The target was a fluoroacetyl-CoA-specific thioesterase-like domain-containing protein from Actinomycetes.

Target sequence: MTAGTLRNRRTVTAEESAERWGNTGLDVLSTPAILGHVEQLCDAAMKPRIAEGQMTVGVAITLHHRAPVRVGRTVEYQVDAPGFARRMEFAFRLLDESGQTVCSGTHERAVIDVDAFKARMADRPVGARPANDVPARMEASG

Starting nanobody, numbered sequentially rather than by an antibody scheme: QVQLQESGGGLVQAGGSLRLSCAASGNIFRKSMMGWYRQAPGKEREFVAAITDRGNEMYADSVKGRFTISRDNAKNTVYLQMNSLKPEDTAVYYCASISSNYWGQGTQVTVSS

Co-folded model of the target and the binder:
């Protein structure tokens, strides 16, 4: 059985505004804030599924920001947690107060062994490609 | 070494309240999202609530409106206030540092009908 859908209803704050990114006069939920909130939900969903000494890291994201949500309005985040795997793709969406989808996409995360990951980072020469024993790759779709 | 320690569990009648506490070491609390999870007998551990280092709260639908998560950054402590308890809330409750790899040992909450 999959882990199901996690839901988080939030009122958009001034700290989450596009104005923080230099978009003066655009008092709306920013795309970077959406990404951060989605990652938080994905982390929370996967926590019971990872073992001691493991964590998840972001690998990829696709995000379609279709409509604005003003500061002070409510938005609901929904994240569909997949079955457990070493690489997992989460579907997500944001709904406004009318139930209209204002943002959607996918986010891929990978499970890593923390000590092994740190050891490979410490020993990796600049510019070398790691072998296929390091599955994590961070990218944004765009 | 114990890095997260839960307390405050116990037996309570349906409709009652309990407050759970979780003391953490500063290195796993600082700038971390903290959470509460629970595991009933024969079931998988499930999400209950989480709070970011900036105070944004997240809840499972089954507990929203009844449970409140909070944190005291000066005391490196996260709390779960549980109101209007139901028999289905009976579980071992675990504190977690969500972005790190640490769990508490758990505290039993038993809600009698």
């Amino acid at each position: 059985m999959t882990a199901g859908t996690l839901r988080n209803r939030r009122t958009v704050t001034a700290e989450e505004s596009a104005e923080r990114w230099g978009n003066t006069g655009l008092d709306v939920l920013s795309t970077p804030a959406i990404l951060g909130h989605v990652e938080q939900l994905c982390d929370a969903a996967m926590k019971p599924r990872i073992a001691e000494g493991q964590m998840t890291v972001g690998v990829a994201i696709t995000l379609h920001h279709r409509a604005p949500v003003r500061v002070g309005r409510t938005v609901e985040y929904q994240v569909d947690a997949p079955g457990f795997a070493r690489r997992m793709e989460f579907a997500f969406r944001l709904l406004d107060e009318s139930g209209q989808t204002v943002c959607s996409g996918t986010h891929e995360r990978a499970v890593i062994d923390v000590d092994a990951f740190k050891a490979r980072m410490a020993d990796r020469p600049v510019g070398a490609r790691p072998a296929n024993d390091v599955p994590a790759r961070m990218e944004a779709s765009g | 070494q114990v890095q997260l320690q839960e307390s405050g569990g116990g037996l309570v009648q349906a409709g009652g309240s309990l407050r759970l506490s979780c003391a953490a070491s500063g290195n796993i609390f600082r700038k971390s999202m903290m959470g509460w999870y629970r595991q009933a007998p024969g079931k998988e551990r499930e999400f209950v609530a989480a709070i970011t280092d900036r105070g944004n709260e997240m809840y499972a639908d089954s507990v929203k409106g009844r449970f409140t998560i909070s944190r005291d950054n000066a005391k490196n402590t996260v709390y779960l206030q549980m109101n209007s308890l139901k028999p289905e809330d009976t579980a071992v409750y675990y504190c977690a540092s969500i972005s790190s790899n640490y769990w508490g040992q758990g505290t039993q909450v038993t809600v009698s009908s």

All structures and binding effects described here were model predictions, and experiments might show something different.

The first design made the substitutions E57L+I98T in the starting nanobody, which served as the reference. In CDR2, the backbone of E57 had hydrogen-bonded to target N8, while I98 in CDR3 had rested against target D43 and A44. Predicted affinity decreased sharply, and the binder could not be placed reliably. A smaller, more polar threonine may have covered the target helix poorly, but either substitution could have been responsible.

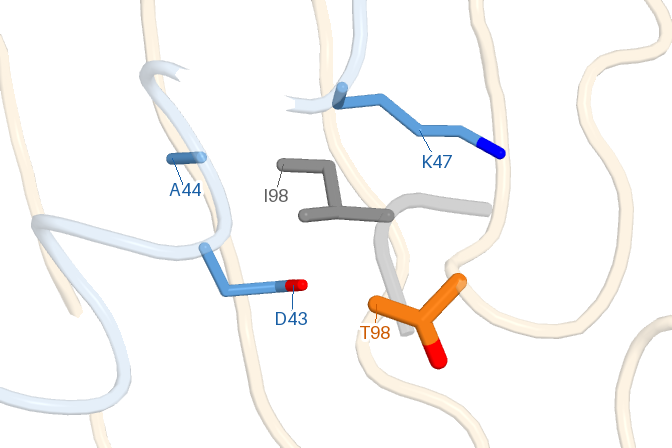
I98T beside target D43, A44 and K47, with the old side chain in gray, the new one in orange and target residues in blue. These views use one predicted model apiece and draw its polar contacts as dashes; the text follows the consensus of the predictions, so the two can differ.

In N56T+N101D, both replaced asparagines had formed hydrogen bonds: N56 in CDR2 with target R10, and N101 in CDR3 with the backbone of target A51, alongside contacts with target E52, G53 and Q54. The pair was predicted to destabilize the complex severely, leaving no dependable binding geometry. An aspartate near target E52 might have been repelled, although its effect could not be separated from that of N56T.

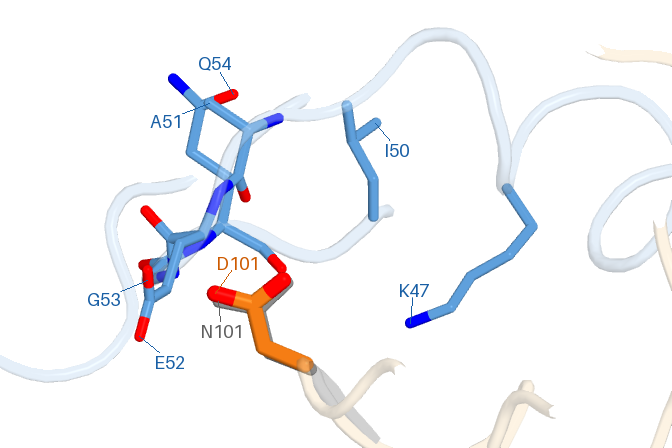
N101D laid onto the earlier design's pose, near target A51, E52, G53 and Q54.

R54K+N101T replaced the same CDR3 asparagine along with a CDR2 arginine, which had formed a salt bridge with target E15 but also lay near the positive target R20. This design was predicted to improve binding and became the reference. K54 only grazed target E15, and T101 only brushed target K47, E52 and G53. Relief of repulsion from target R20 may have helped, but neither substitution could be credited alone.

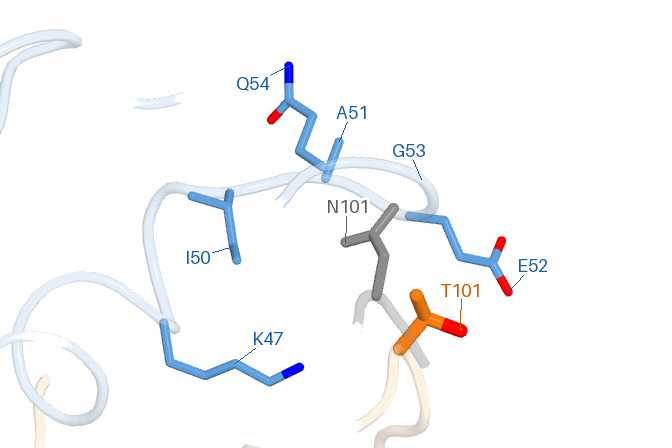
N101T with target K47, A51, E52, G53 and Q54.

T52N altered a CDR2 threonine that had made only faint contact with target Q40. Predicted affinity decreased. The asparagine hydrogen-bonded to target Q40, binder S99 bonded to target D43, and binder T101 settled against target G53, but the backbone bond between binder Y59 and target R7 disappeared. A larger residue at 52 may have shifted the binder at a cost that the added bonds did not repay.

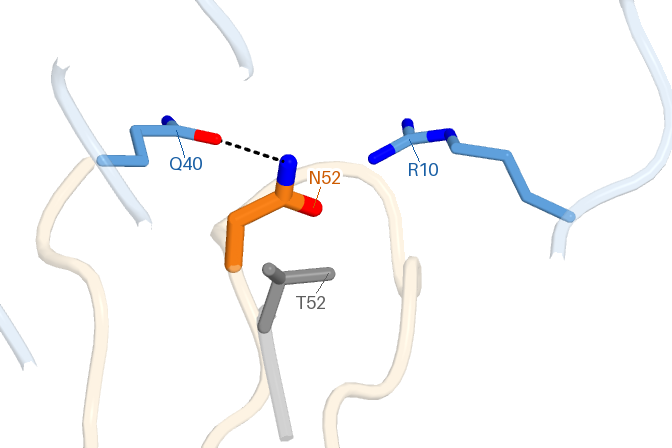
T52N with target R10 and Q40.

N56Y put an aromatic ring in place of the asparagine that lay against target R10 and hydrogen-bonded to it. The substitution was predicted to diminish binding. Tyrosine still leaned on the arginine but made no hydrogen bond, suggesting that a bulky ring suited this spot less well than a compact amide.

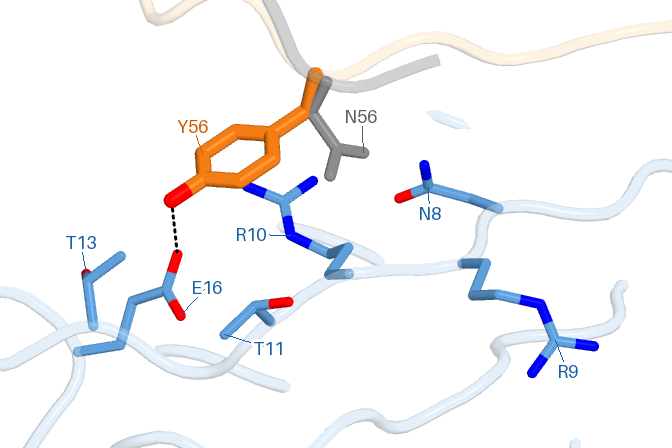
N56Y with target N8, R9, R10 and E16.

N56P exchanged that same partner of target R10 for proline, and was predicted to impair binding greatly. Proline scarcely reached target N8 and R10. Although binder T101 gained contact with target G53, the bond from binder Y59 to target R7 was lost, as was a salt bridge between binder E44 and target R49. Proline restricts the backbone and lacks an amide hydrogen, so it may have distorted CDR2.

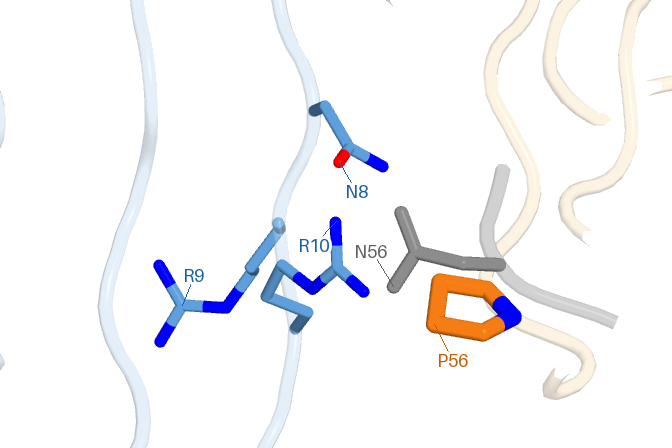
N56P with target N8, R9 and R10.

T52I+T101I introduced isoleucine at two lightly engaged positions, one beside target Q40 and the other beside target K47, E52 and G53. Predicted affinity decreased steeply, and no credible docking arrangement emerged. Crowding at binder position 52 would have agreed with the T52N result, but T101I could also have contributed.

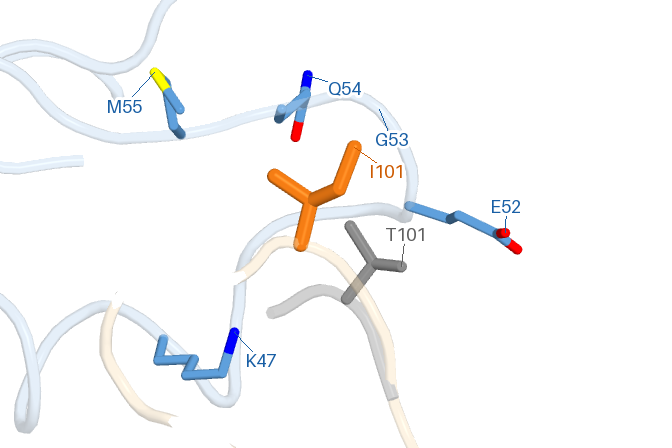
T101I with target K47, E52, G53 and Q54.

N56D placed a negative charge where the neutral asparagine had hydrogen-bonded to target R10. It was predicted to destabilize the complex. The aspartate stayed against the arginine and formed a salt bridge with it, but also lay near target E16, and binder Y59 lost its backbone bond to target R7. Repulsion from the neighboring glutamate may have offset the attraction, a reason to look at every charge around a prospective salt bridge.

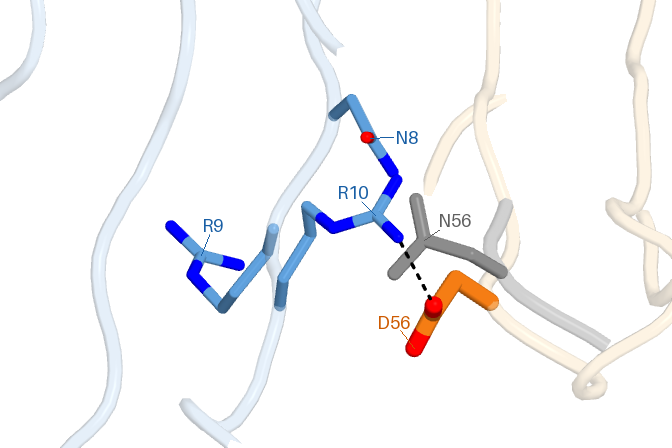
N56D with target N8, R9 and R10.

The CDR3 substitutions A96N+Y102S changed two residues that had been only marginally in touch with target K47. Together they were predicted to diminish binding. N96 now pressed against target K47 and S102 against target E52, while binder E44 and T101 gained contacts with target R49 and G53, respectively. However, binder Y37 lost its hydrogen bond to the backbone of target A44, and binder I98 lost contact with that alanine. The hold on target A44 may have mattered more than the additions.

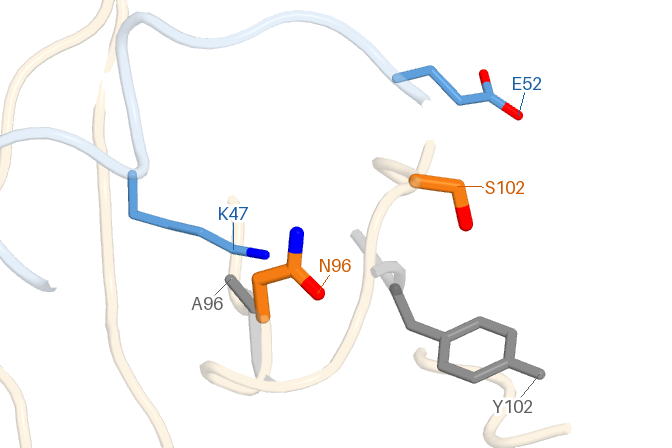
A96N and Y102S with target K47 and E52, the old binder laid onto the new pose.

N56H+S97Q replaced the asparagine bonded to target R10 and a CDR3 serine whose backbone bonded to target K47. Predicted affinity decreased. Both new residues preserved those interactions, and the backbone of binder Y102 gained a bond to target K47, but that of binder E57 lost its bond to target N8. Perhaps the larger side chains disturbed the fit along the target strand. Keeping a hydrogen bond at position 56 was not enough in this combination.

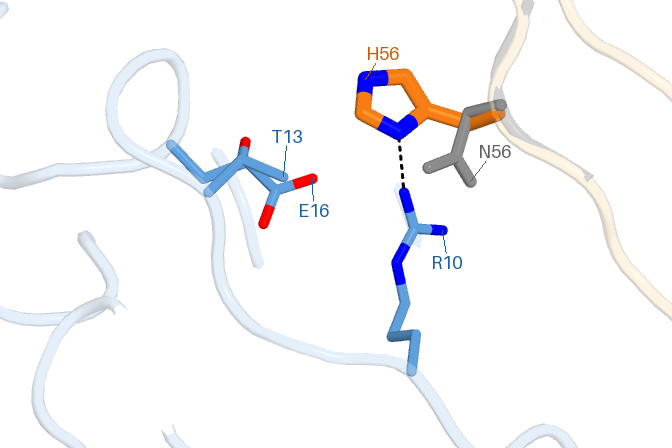
N56H with target R10, T13 and E16, the old binder laid onto the new pose.

In N56D+S100M, the aspartate substitution beside target R10 was combined with replacement of another serine whose backbone bonded to target K47. The design was predicted to impair binding. D56 again bridged to target R10 close to target E16, and M100 found no lasting partner. Binder S97 also lost its bond to target K47, though binder I98 took up bonding and packing there and binder K64 met target R9. Since N56D had been unfavorable alone, the methionine's own effect remained unclear.

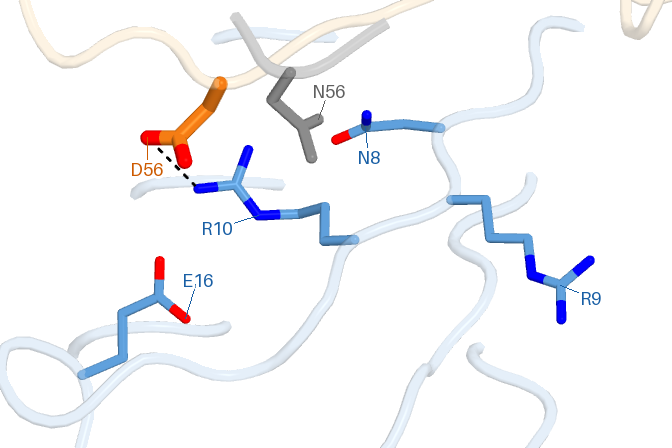
N56D with target N8, R9, R10 and E16.

Y59F removed the hydroxyl from a CDR2 tyrosine that paired with target R7 through a backbone hydrogen bond. Predicted affinity was essentially unchanged, and the reference kept its tyrosine. Phenylalanine made the same bond, as was reasonable for an interaction that involved only main-chain atoms.

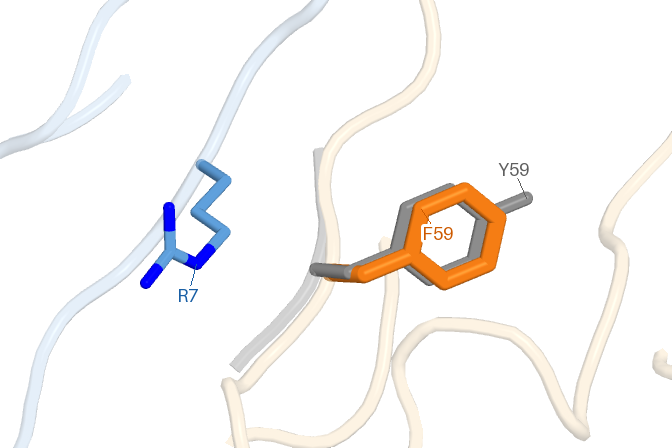
Y59F with target R7.

T101R put a long, positive side chain where threonine had skimmed target K47, E52 and G53. It was predicted to leave binding about the same and was not retained. The arginine reached target G53 and V114 and formed a salt bridge with target D115, but it also approached the positive target K118, and the bond between binder Y59 and target R7 was lost. The gains and costs apparently cancelled.

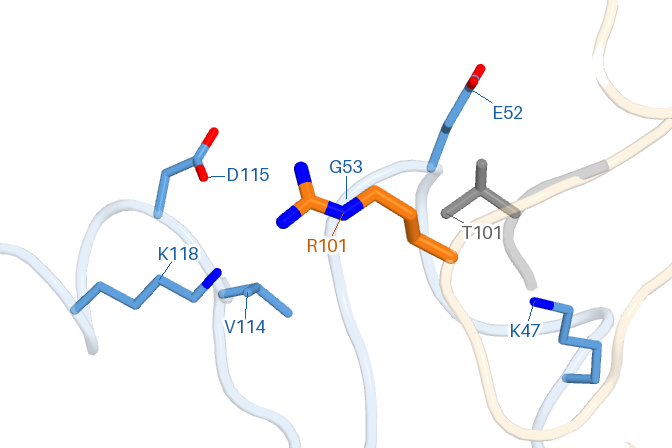
T101R with target G53, V114, D115 and K118.

T101L offered a nonpolar replacement for the same loosely engaged threonine. Predicted affinity increased, and this design became the reference. Leucine lay against target E52, where threonine had hardly made contact. A glutamate has nonpolar carbons beneath its charged tip, and leucine probably had the reach and shape to cover them without introducing a charge.

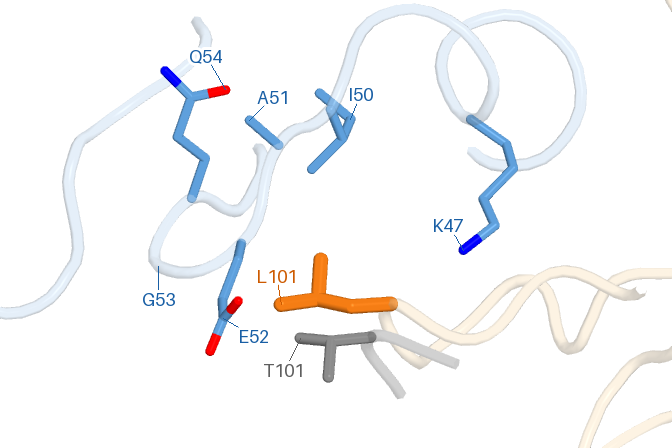
T101L with target K47, E52, G53 and Q54.

M58I+L101F changed that leucine on target E52 together with a CDR2 methionine that had contacted target N8, Q40 and L41. The pair was predicted to boost binding and was carried forward as the reference. I58 kept target N8 and L41 and exchanged target Q40 for L6, while F101 remained on target E52. Isoleucine plausibly suited the patch formed by the target's leucines, and the ring may have covered the glutamate better, but their contributions were not separated.

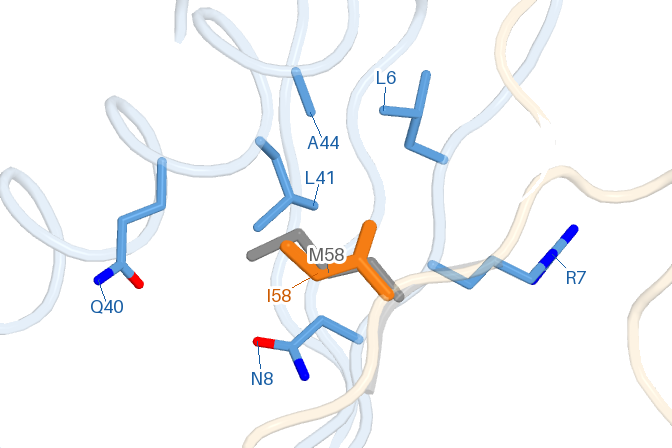
M58I with target L6, N8, Q40 and L41.

T52L+I58T enlarged the threonine at the edge of target Q40 and shortened the isoleucine seated on target L6, N8 and L41. These substitutions were predicted to destabilize the complex drastically, and the model gave no trustworthy placement. Crowding at position 52, a polar hydroxyl in the leucine patch, or both could have accounted for this.

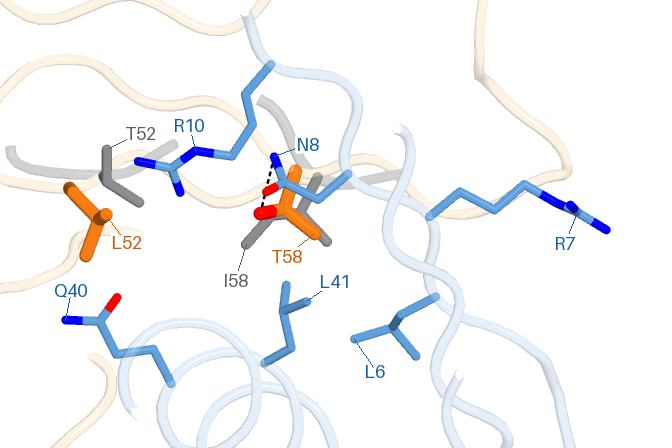
I58T and T52L with target L6, N8, R10, Q40 and L41.

A50L+F101D replaced a CDR2 alanine that just reached target A44 and the phenylalanine resting on target E52. Predicted affinity decreased markedly, with no well-defined bound arrangement. Leucine may have been too large for the space, and aspartate may have repelled the target glutamate. As before, aspartate at 101 came with another substitution, so its role was uncertain.

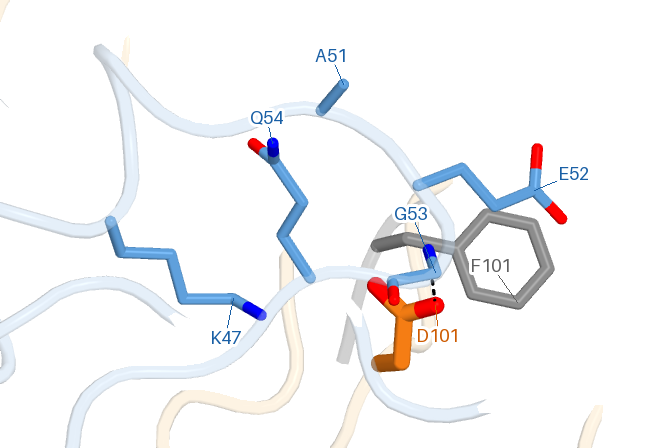
F101D with target K47, A51, E52, G53 and Q54.

Y59F+F101I altered the tyrosine paired with the backbone of target R7 and the ring lying on target E52. The design was predicted to impair binding. Both interactions persisted, so the contacts alone did not explain the result. Because Y59F had been neutral in an earlier reference, F101I was the likelier cause, perhaps because isoleucine branches close to the backbone and fitted less well than phenylalanine.

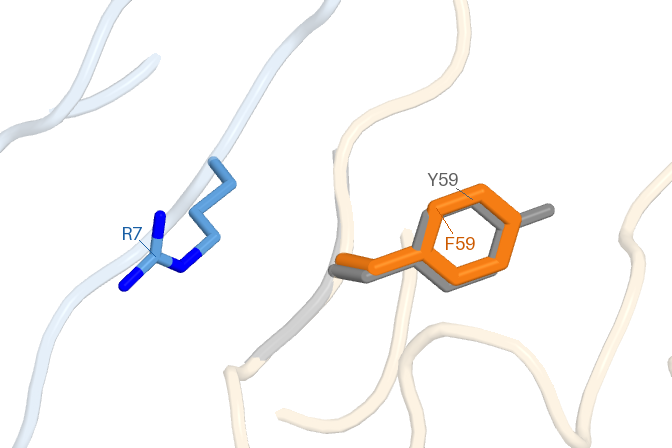
Y59F with target R7.

The best design overall was therefore the reference produced by M58I+L101F, which differed from the start by R54K+M58I+N101F. Its interface was modelled with confidence, and its predicted affinity was far higher than that of the starting nanobody.

Final sequence: QVQLQESGGGLVQAGGSLRLSCAASGNIFRKSMMGWYRQAPGKEREFVAAITDKGNEIYADSVKGRFTISRDNAKNTVYLQMNSLKPEDTAVYYCASISSFYWGQGTQVTVSS

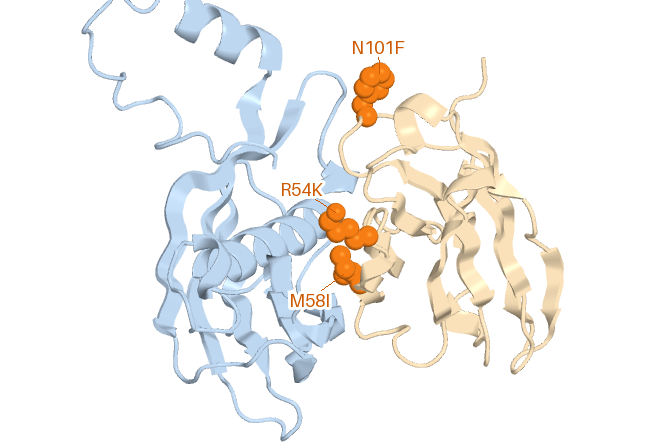
The final complex, with the target in pale blue, the binder in pale orange and side chains that differ from the start as orange spheres.

The predictions favored a binder that held both the target strand from T5 to R10 and the helical surface from Q40 to R49. Along the strand, binder E57, Y59 and D61 supplied backbone hydrogen bonds, and binder D61 and K64 formed salt bridges with target R7 and E76, respectively. On the helical surface, binder M33, Y37, F47, I98 and W103 provided nonpolar and aromatic packing, the backbones of binder S97 and S100 bonded to target K47, and binder E44 paired with target R49. Most of these positions were never varied alone.

Among the binder positions explored, the predictions favored a nonpolar residue at 58, with isoleucine against target L6 and L41, and leucine or phenylalanine at 101 against target E52. Position 56 did best as a compact, neutral asparagine beside target R10, even though it only packed there in the final model. Position 52 did best as threonine, 59 accepted either aromatic residue tried, and lysine at 54 was supported only as part of a pair.

The predictions argued against proline at 56 and larger residues at 52, and more tentatively against bulk at 50, threonine at 58 or 98, and aspartate or isoleucine at 101. New salt bridges brought no predicted gain where a like charge lay nearby, and added contacts were of little use when existing bonds to the target strand or helix were lost.